# Mutating a minibinder against a dehydratase medium subunit

The target was the medium subunit of a dehydratase from Bacillota.

Target sequence: MRAYEEIKPAVVIYCEDENAGSAYLNRICEGLEEEGVPFEVVIKSGDEPEFMAQNAARDSRIGIGIFLGRDGTCLLQHTKMPYNMPVMKIHGRLASAGDYRRLGANAARLAKNVPLSF

The starting binder was a helical miniprotein of 72 residues: QKFSEEQLEQFKETVKFFAKKFIQIFKQYKEEMKKAKKKGKKGEKAKKKFISQLIKMIIRFIQFLINFFNNN

The two are predicted to dock like this:
């Protein structure tokens, strides 16, 4: 068996192509970076945000996923939550930049086992 | 009786998730109260934060229970 490179536990972010490099994505990443939690961004598209967030969580070794949709809708999810009850949801048309940063920070807090900030 | 094995497993895992969140809120409260006592303070800010976090998490847990039993 070959020696394995260290694989960091990471929050997985599924991001639709329209938001690759976007301010929305940058705000989420800032929230995660402030808390010092590693994350991976994967470009994926899908029509059902709740399933996309669930799949991102399942793709994460620590069970924490984020879906950022093309319209700015953003879901934070954990594998232990039902698909239709994300930990946090941002409605893109009503959201501020601070909301995306807070979602990223909450993803990190979830990973660090500290209370969430709604 | 109407619940599949998969539904019961999901229920157990979600309950464990919420239990962990309640424990985290309690632990944070204990730490903040300990810090307030070291500074000679009564910890009123920590108490209000604890109550707010607890109420919000109870509401989310109740929402989960309603969601689970209404969707079977």
């Amino acid at each position: 068996m070959r020696a394995y490179e260290e694989i960091k536990p990471a929050v997985v972010i599924y991001c639709e192509d329209e938001n690759a490099g976007s301010a929305y994505l940058n705000r989420i990443c800032e929230g995660l970076e402030e808390e010092g939690v590693p994350f991976e961004v994967v470009i994926k598209s899908g029509d059902e945000p709740e399933f996309m967030a669930q799949n991102a969580a399942r793709d994460s070794r620590i069970g924490i996923g984020i879906f950022l949709g093309r319209d700015g809708t953003c879901l934070l999810q954990h594998t232990k939550m039902p698909y239709n009850m994300p930990v946090m949801k941002i409605h893109g048309r009503l959201a501020s930049a601070g909301d995306y940063r807070r979602l990223g920070a909450n993803a990190a807090r979830l990973a660090k086992n500290v209370p969430l900030s709604f | 009786q109407k619940f599949s094995e998969e539904q019961l497993e999901q229920f157990k895992e979600t309950v464990k998730f919420f239990a962990k969140k309640f424990i985290q809120i309690f632990k944070q409260y204990k730490e903040e109260m300990k810090k307030a006592k070291k500074k000679g303070k009564k910890g009123e800010k920590a108490k209000k934060k604890f109550i707010s976090q607890l109420i919000k998490m109870i509401i989310r847990f109740i929402q989960f229970l309603i969601n689970f039993f209404n969707n079977n």

The target site consisted mostly of loops, one stretch carrying Lys80, Met81, Pro82, Asn84 and Met85, and another Asn113, Pro115, Leu116 and Phe118. Strands contributed His78, Val87 and Met88, and a helix supplied Arg109 and Leu110. Throughout, residues numbered 78 or higher belong to the target, and all others to the binder.

All structures and binding outcomes were computed by a model, with nothing measured in the lab. Each mutant was made from, and compared with, the best design so far, called the reference.

## Gln53 to Lys and Phe64 to Tyr

On the binder's second helix, Gln53 grazed the target's Pro115 and Leu116, while Phe64 rested against Pro82 and Met85. Predicted binding was much weaker with lysine and tyrosine in their places. The model could not place this mutant reliably. Tyrosine's hydroxyl may have suited the nonpolar patch poorly, though the added charge could also have mattered.

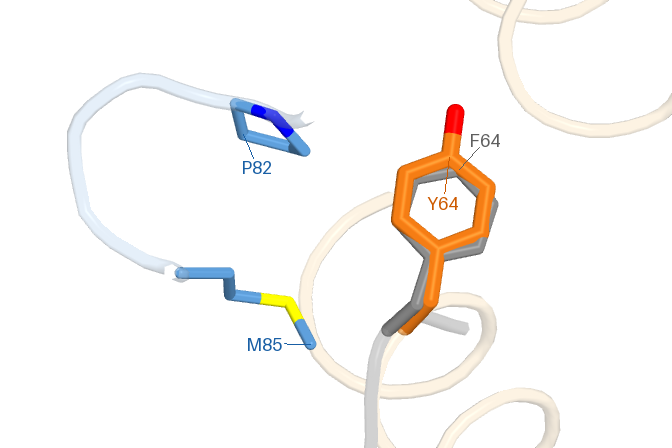
Phe64 to Tyr beside Pro82 and Met85, with the old side chain gray, the new one orange and target residues blue. These views use one predicted model apiece and draw its polar contacts as dashes; the discussion ignores those that don't recur across predictions.

## Lys21 to Met and Gln24 to Phe

On the first helix, Lys21 brushed Leu110, and Gln24 hydrogen-bonded to Asn113 and lay against Pro115. The predicted effect was negative. Met21 settled against Leu110 and Phe24 against Asn113, but the hydrogen bonds from position 24 disappeared, as did Lys20's packing against Asn113. The new nonpolar contact apparently did not repay those losses.

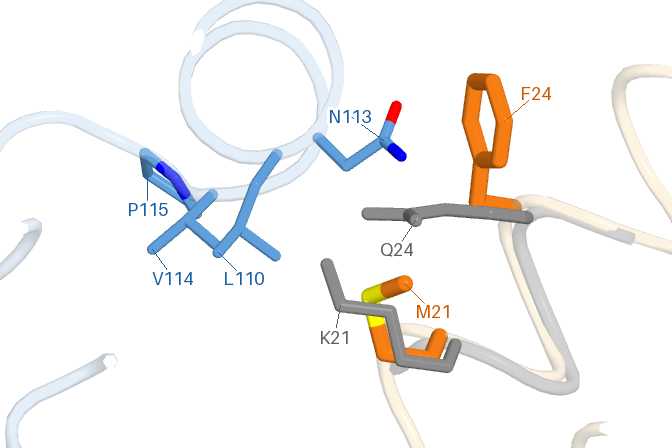
Gln24 to Phe and Lys21 to Met near Leu110, Asn113 and Pro115.

## Glu13 to Lys and Phe64 to Leu

Glu13 formed a salt bridge with the target's Lys80, and Phe64 covered Pro82 and Met85. By the model, this mutant was far less likely to bind. No dependable pose emerged. Lys13 may have repelled Lys80, and leucine offered less surface than an aromatic ring.

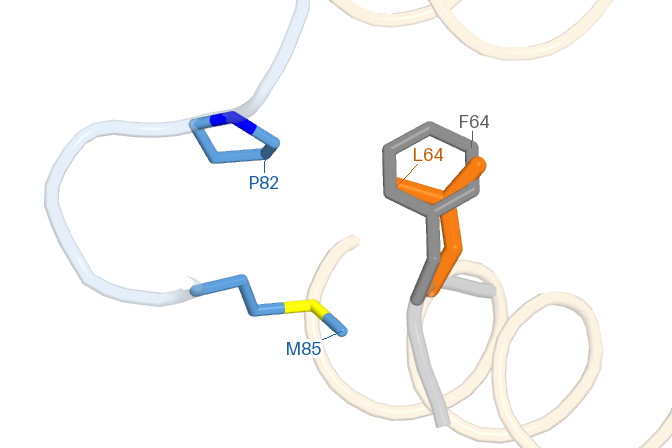
Phe64 to Leu near Pro82 and Met85, overlaid on the reference pose.

## Gln10 to Ser, Gln28 to Ala and Phe64 to Gly

Gln10 hydrogen-bonded to the Lys80 backbone, Gln28 touched Pro115, and Phe64 met Pro82 and Met85. Shortening all three had a large negative predicted effect and left the pose uncertain. Lost reach was a plausible cause, as was glycine's tendency to destabilize helices.

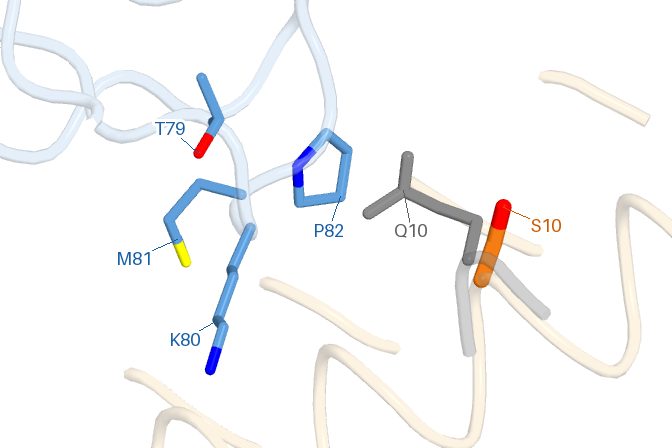
Gln10 to Ser near Lys80, Met81 and Pro82, overlaid on the reference pose.

## Phe17 to Tyr and Phe18 to Ala

Phe17 sat among His78, Lys80, Met81 and Leu110, with Phe18 also against Met81. The mutant's predicted binding was far weaker, and its placement unreliable. Burying a hydroxyl without a partner is costly, so either that or the missing Phe18 ring could have been responsible.

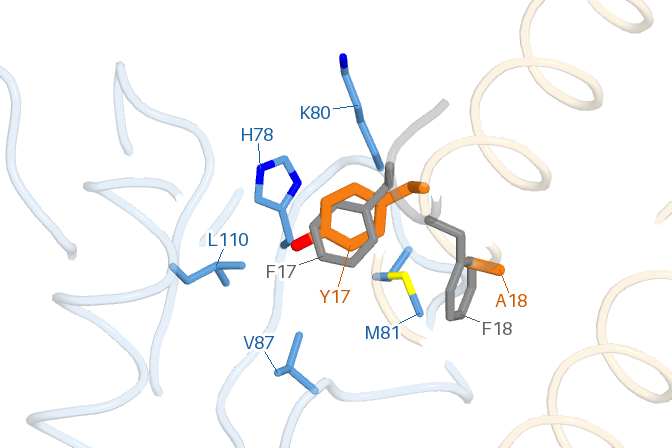
Phe17 to Tyr and Phe18 to Ala near His78, Met81 and Leu110.

## Thr14 to Val, Ile25 to Met and Asn67 to His

Thr14 hydrogen-bonded to the Lys80 backbone, Ile25 skimmed Pro115, and Asn67 hydrogen-bonded to Asn84 while touching Met85. The model rated binding much less likely and gave no trustworthy pose. Valine resembles threonine but lacks its hydroxyl, making a lost hydrogen bond one possible explanation.

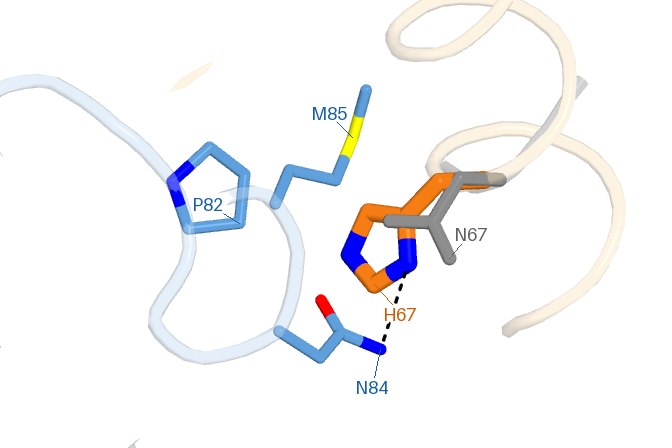
Asn67 to His beside Pro82, Asn84 and Met85.

## Phe17 to Tyr and Gln24 to Lys

Phe17 occupied the patch around Met81 and Leu110, while Gln24 engaged Asn113 and Pro115. The predicted effect was strongly negative, with no settled pose. Tyr17 had now appeared in two poor mutants, suggesting an unwelcome hydroxyl, although neither isolated it.

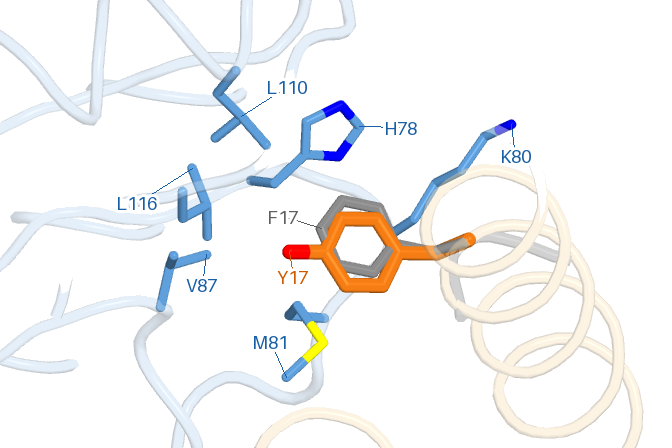
Phe17 to Tyr near His78, Met81 and Leu110, overlaid on the reference pose.

## Lys16 to Glu and Lys20 to Gln

Lys16 had no consistent target contact, whereas Lys20 hydrogen-bonded to Asn113. Predicted binding was stronger, and this mutant became the reference. Glu16 only grazed Lys80, and Gln20 made no lasting contact, so direct contacts did not explain the gain. Less positive charge near the target's Lys80 may have helped.

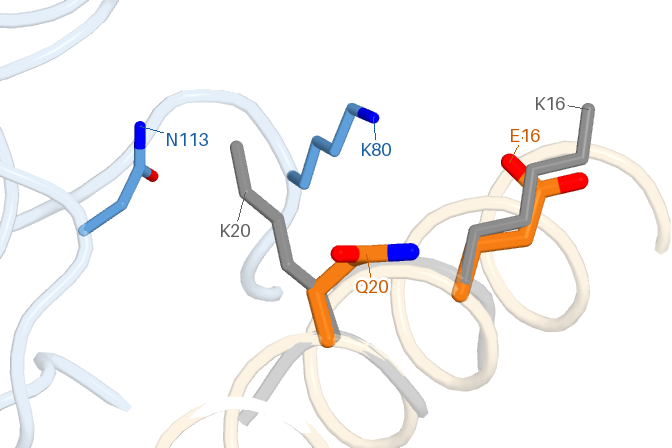
Lys20 to Gln and Lys16 to Glu with Lys80 and Asn113.

## Phe17 to Leu and Phe64 to Ile

Phe17 contacted His78, Lys80, Met81 and Leu110, and Phe64 lay over Pro82 and Met85. Replacing both rings made predicted binding much weaker. The binder adopted a different pose, with Leu17 retaining only His78 and Met81, and Ile64 moving to Lys80. Hydrophobicity alone seemed insufficient without the rings' size and shape.

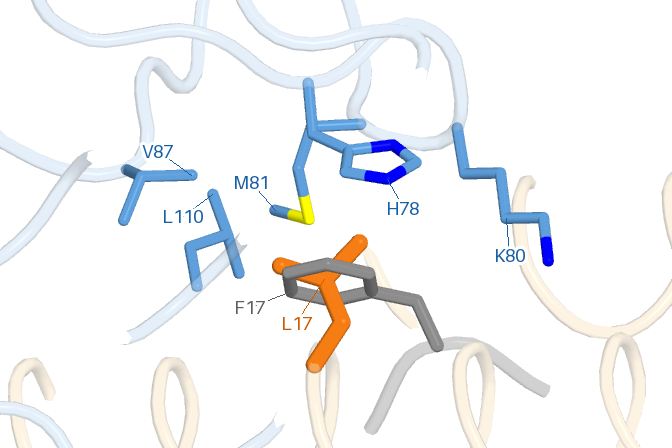
Phe17 to Leu near His78, Lys80, Met81 and Leu110.

## Gln10 to Asp and Met57 to Ile

Gln10 hydrogen-bonded to the Lys80 backbone, and Met57 lightly touched Leu116 and Phe118. Binding became far less likely in the model, which found no convincing arrangement. Aspartate is shorter than glutamine and normally cannot donate a side-chain hydrogen bond, which may have broken the backbone link.

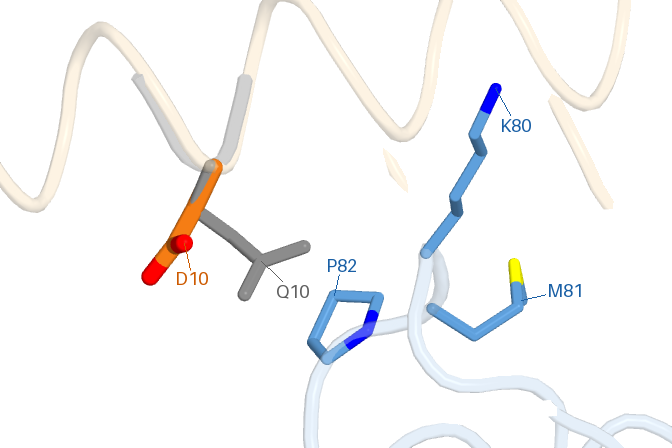
Gln10 to Asp near Lys80, Met81 and Pro82, overlaid on the reference pose.

## Phe18 to Ala and Gln63 to Ala

Phe18 leaned on Met81, while Gln63 just reached Met85. The two alanines had a large negative predicted effect, leaving the pose unresolved. Losing Phe18 was the likelier cause, since it made the more substantial contact.

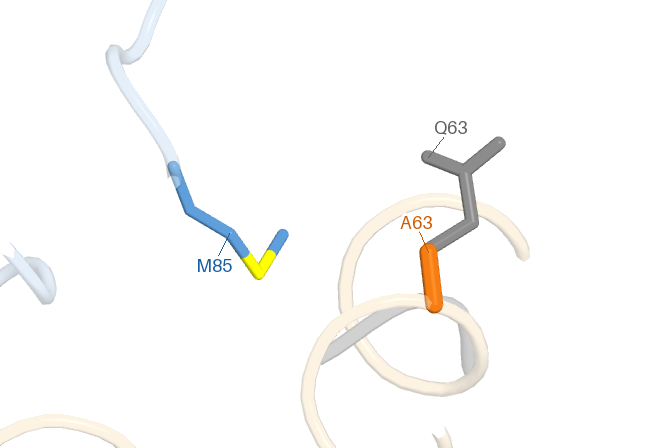
Gln63 to Ala beside Met85, overlaid on the reference pose.

## Phe17 to Leu and Phe64 to Leu

Phe17 nestled against Met81 and its neighbors, and Phe64 against Pro82 and Met85. With leucine at both positions, predicted binding was far weaker and no reliable pose formed. This reinforced the inference that at least one ring was needed.

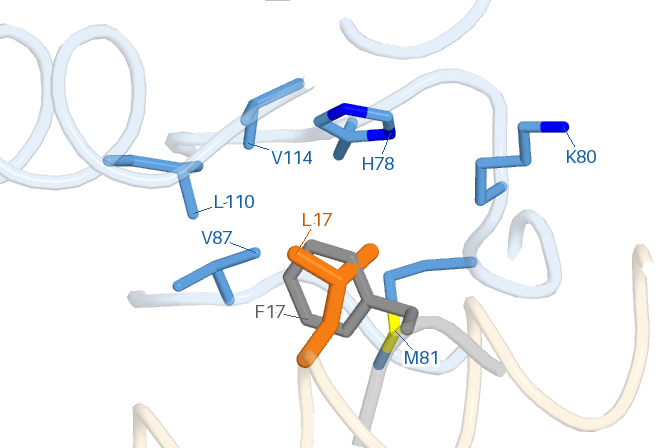
Phe17 to Leu near His78, Met81, Val87 and Leu110.

## Thr14 to Ile, Gln24 to His and Gln28 to Met

Thr14 hydrogen-bonded to the Lys80 backbone and touched Pro82. Gln24 hydrogen-bonded to Asn113, and both glutamines met Pro115. The model judged this mutant much less likely to bind and could not position it securely. As with valine, losing the Thr14 hydroxyl may have contributed.

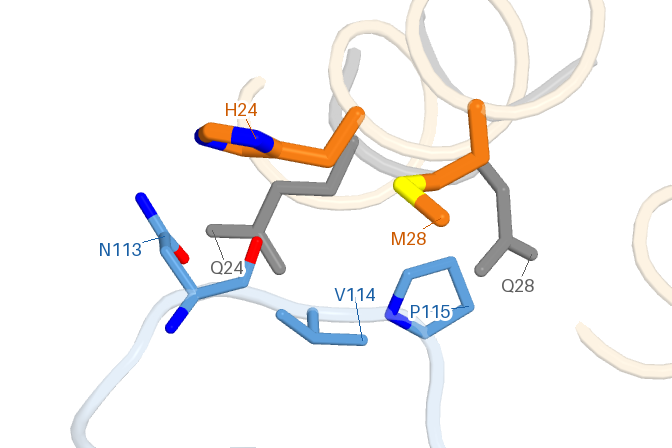
Gln24 to His and Gln28 to Met beside Asn113, Val114 and Pro115.

## Lys21 to Leu and Gln24 to Ile

Lys21 brushed Leu110 and Asn113, while Gln24 hydrogen-bonded to Asn113 and contacted Pro115. The predicted effect was strongly negative. Leu21 only skimmed Leu110 and Leu116, and Ile24 kept Pro115 but lost Asn113. Phe17 gained Val87, yet Ile25 lost its packing against Pro115, and Asn67 released Asn84 and Met85. The branched side chains may have disturbed the fit well beyond their own positions.

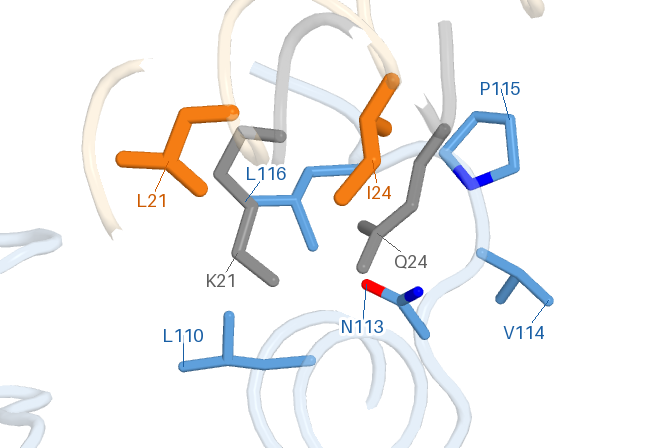
Gln24 to Ile and Lys21 to Leu near Leu110, Asn113, Pro115 and Leu116.

## Glu13 to Asp, Gln24 to Ala and Asn67 to Trp

Glu13 lay against Lys80, Gln24 engaged Asn113 and Pro115, and Asn67 met Asn84 and Met85. This mutant was more likely to bind, by the model, and all three mutations were carried forward.

Asp13 stayed against Lys80, Ala24 touched Val114 and Pro115, and Trp67 spread across Pro82, Asn84 and Met85. Elsewhere, Glu16 gained a salt bridge with Lys80, Gln10 reached Pro82, and Lys21 packed against Leu110. Tryptophan's broad ring may have covered the loop better, while alanine perhaps allowed a closer approach than the larger replacements at position 24. Their contributions could not be separated.

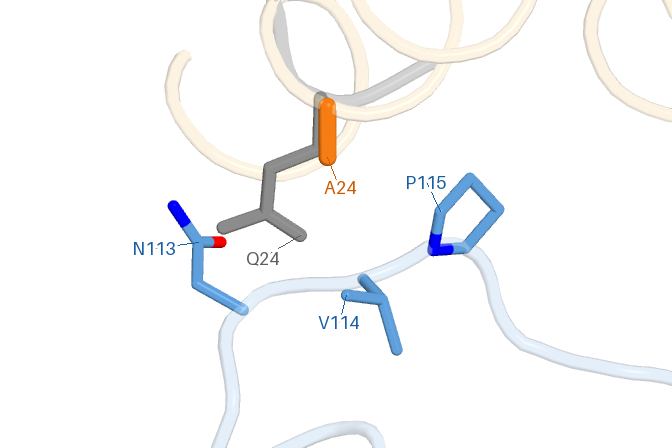
Gln24 to Ala beside Asn113, Val114 and Pro115.

## Gln10 to Asn, Glu16 to Lys and Lys21 to Ala

Gln10 contacted the Lys80 backbone and Pro82, and Glu16 paired with Lys80's charge. Lys21 lay along Leu110 and hydrogen-bonded to Asn113. Predicted binding came out much weaker, without a dependable pose. The charge reversal probably removed the salt bridge, and the shorter side chains may have missed their partners.

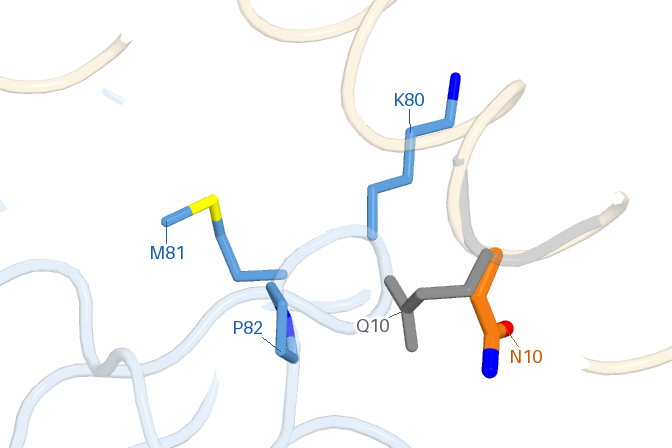
Gln10 to Asn near Lys80, Met81 and Pro82, overlaid on the reference pose.

## Lys56 to Pro and Gln63 to Asn

Lys56 made glancing contact with Phe118, as Gln63 did with Met85. The predicted effect was positive, and the mutant became the reference. Pro56, Met57 and Arg60 all packed against Phe118, while Asn63 still only grazed Met85. Ala24 lost Val114, and Arg60 gave up its hydrogen bond to the Pro86 backbone. Proline usually disrupts helices, but here a local adjustment may have helped enclose Phe118.

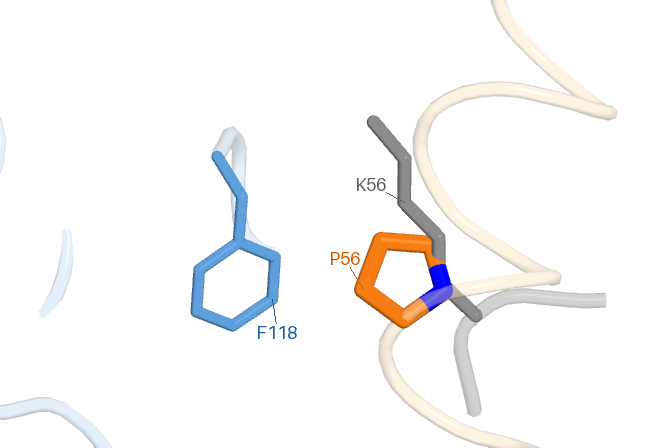
Lys56 to Pro beside Phe118.

## The final design and what the target favored

That last reference was the best design overall, with far stronger predicted binding than the start. It carried Glu13 to Asp, Lys16 to Glu, Lys20 to Gln, Gln24 to Ala, Lys56 to Pro, Gln63 to Asn and Asn67 to Trp, and its interface was modelled with confidence.

Final sequence: QKFSEEQLEQFKDTVEFFAQKFIAIFKQYKEEMKKAKKKGKKGEKAKKKFISQLIPMIIRFINFLIWFFNNN

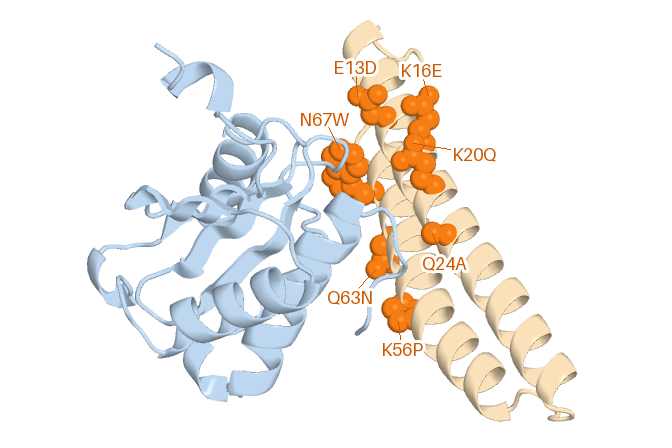
The final complex, with the target pale blue, the binder pale orange and side chains that differ from the start as orange spheres.

Because mutations always came in groups, preferences at single positions remained inferences. The predictions favored an aromatic core, with Phe17 and Phe18 around the target's Met81, and Phe64 and Trp67 over Pro82 and Met85. Around Lys80, they favored hydrogen bonds from Gln10 and Thr14 to its backbone, plus acidic residues at 13 and 16. Across the site, they favored Lys21 spanning Leu110 and Asn113, a small residue at 24 joining Ile25, Gln28 and Gln53 against Pro115, and packing around Phe118 from positions 56, 57 and 60.

By the same predictions, the changes to avoid were shrinking or hydroxylating the core phenylalanines, placing lysine at 13 or 16, shortening Gln10, making position 14 or 21 nonpolar, and putting bulky replacements at 24.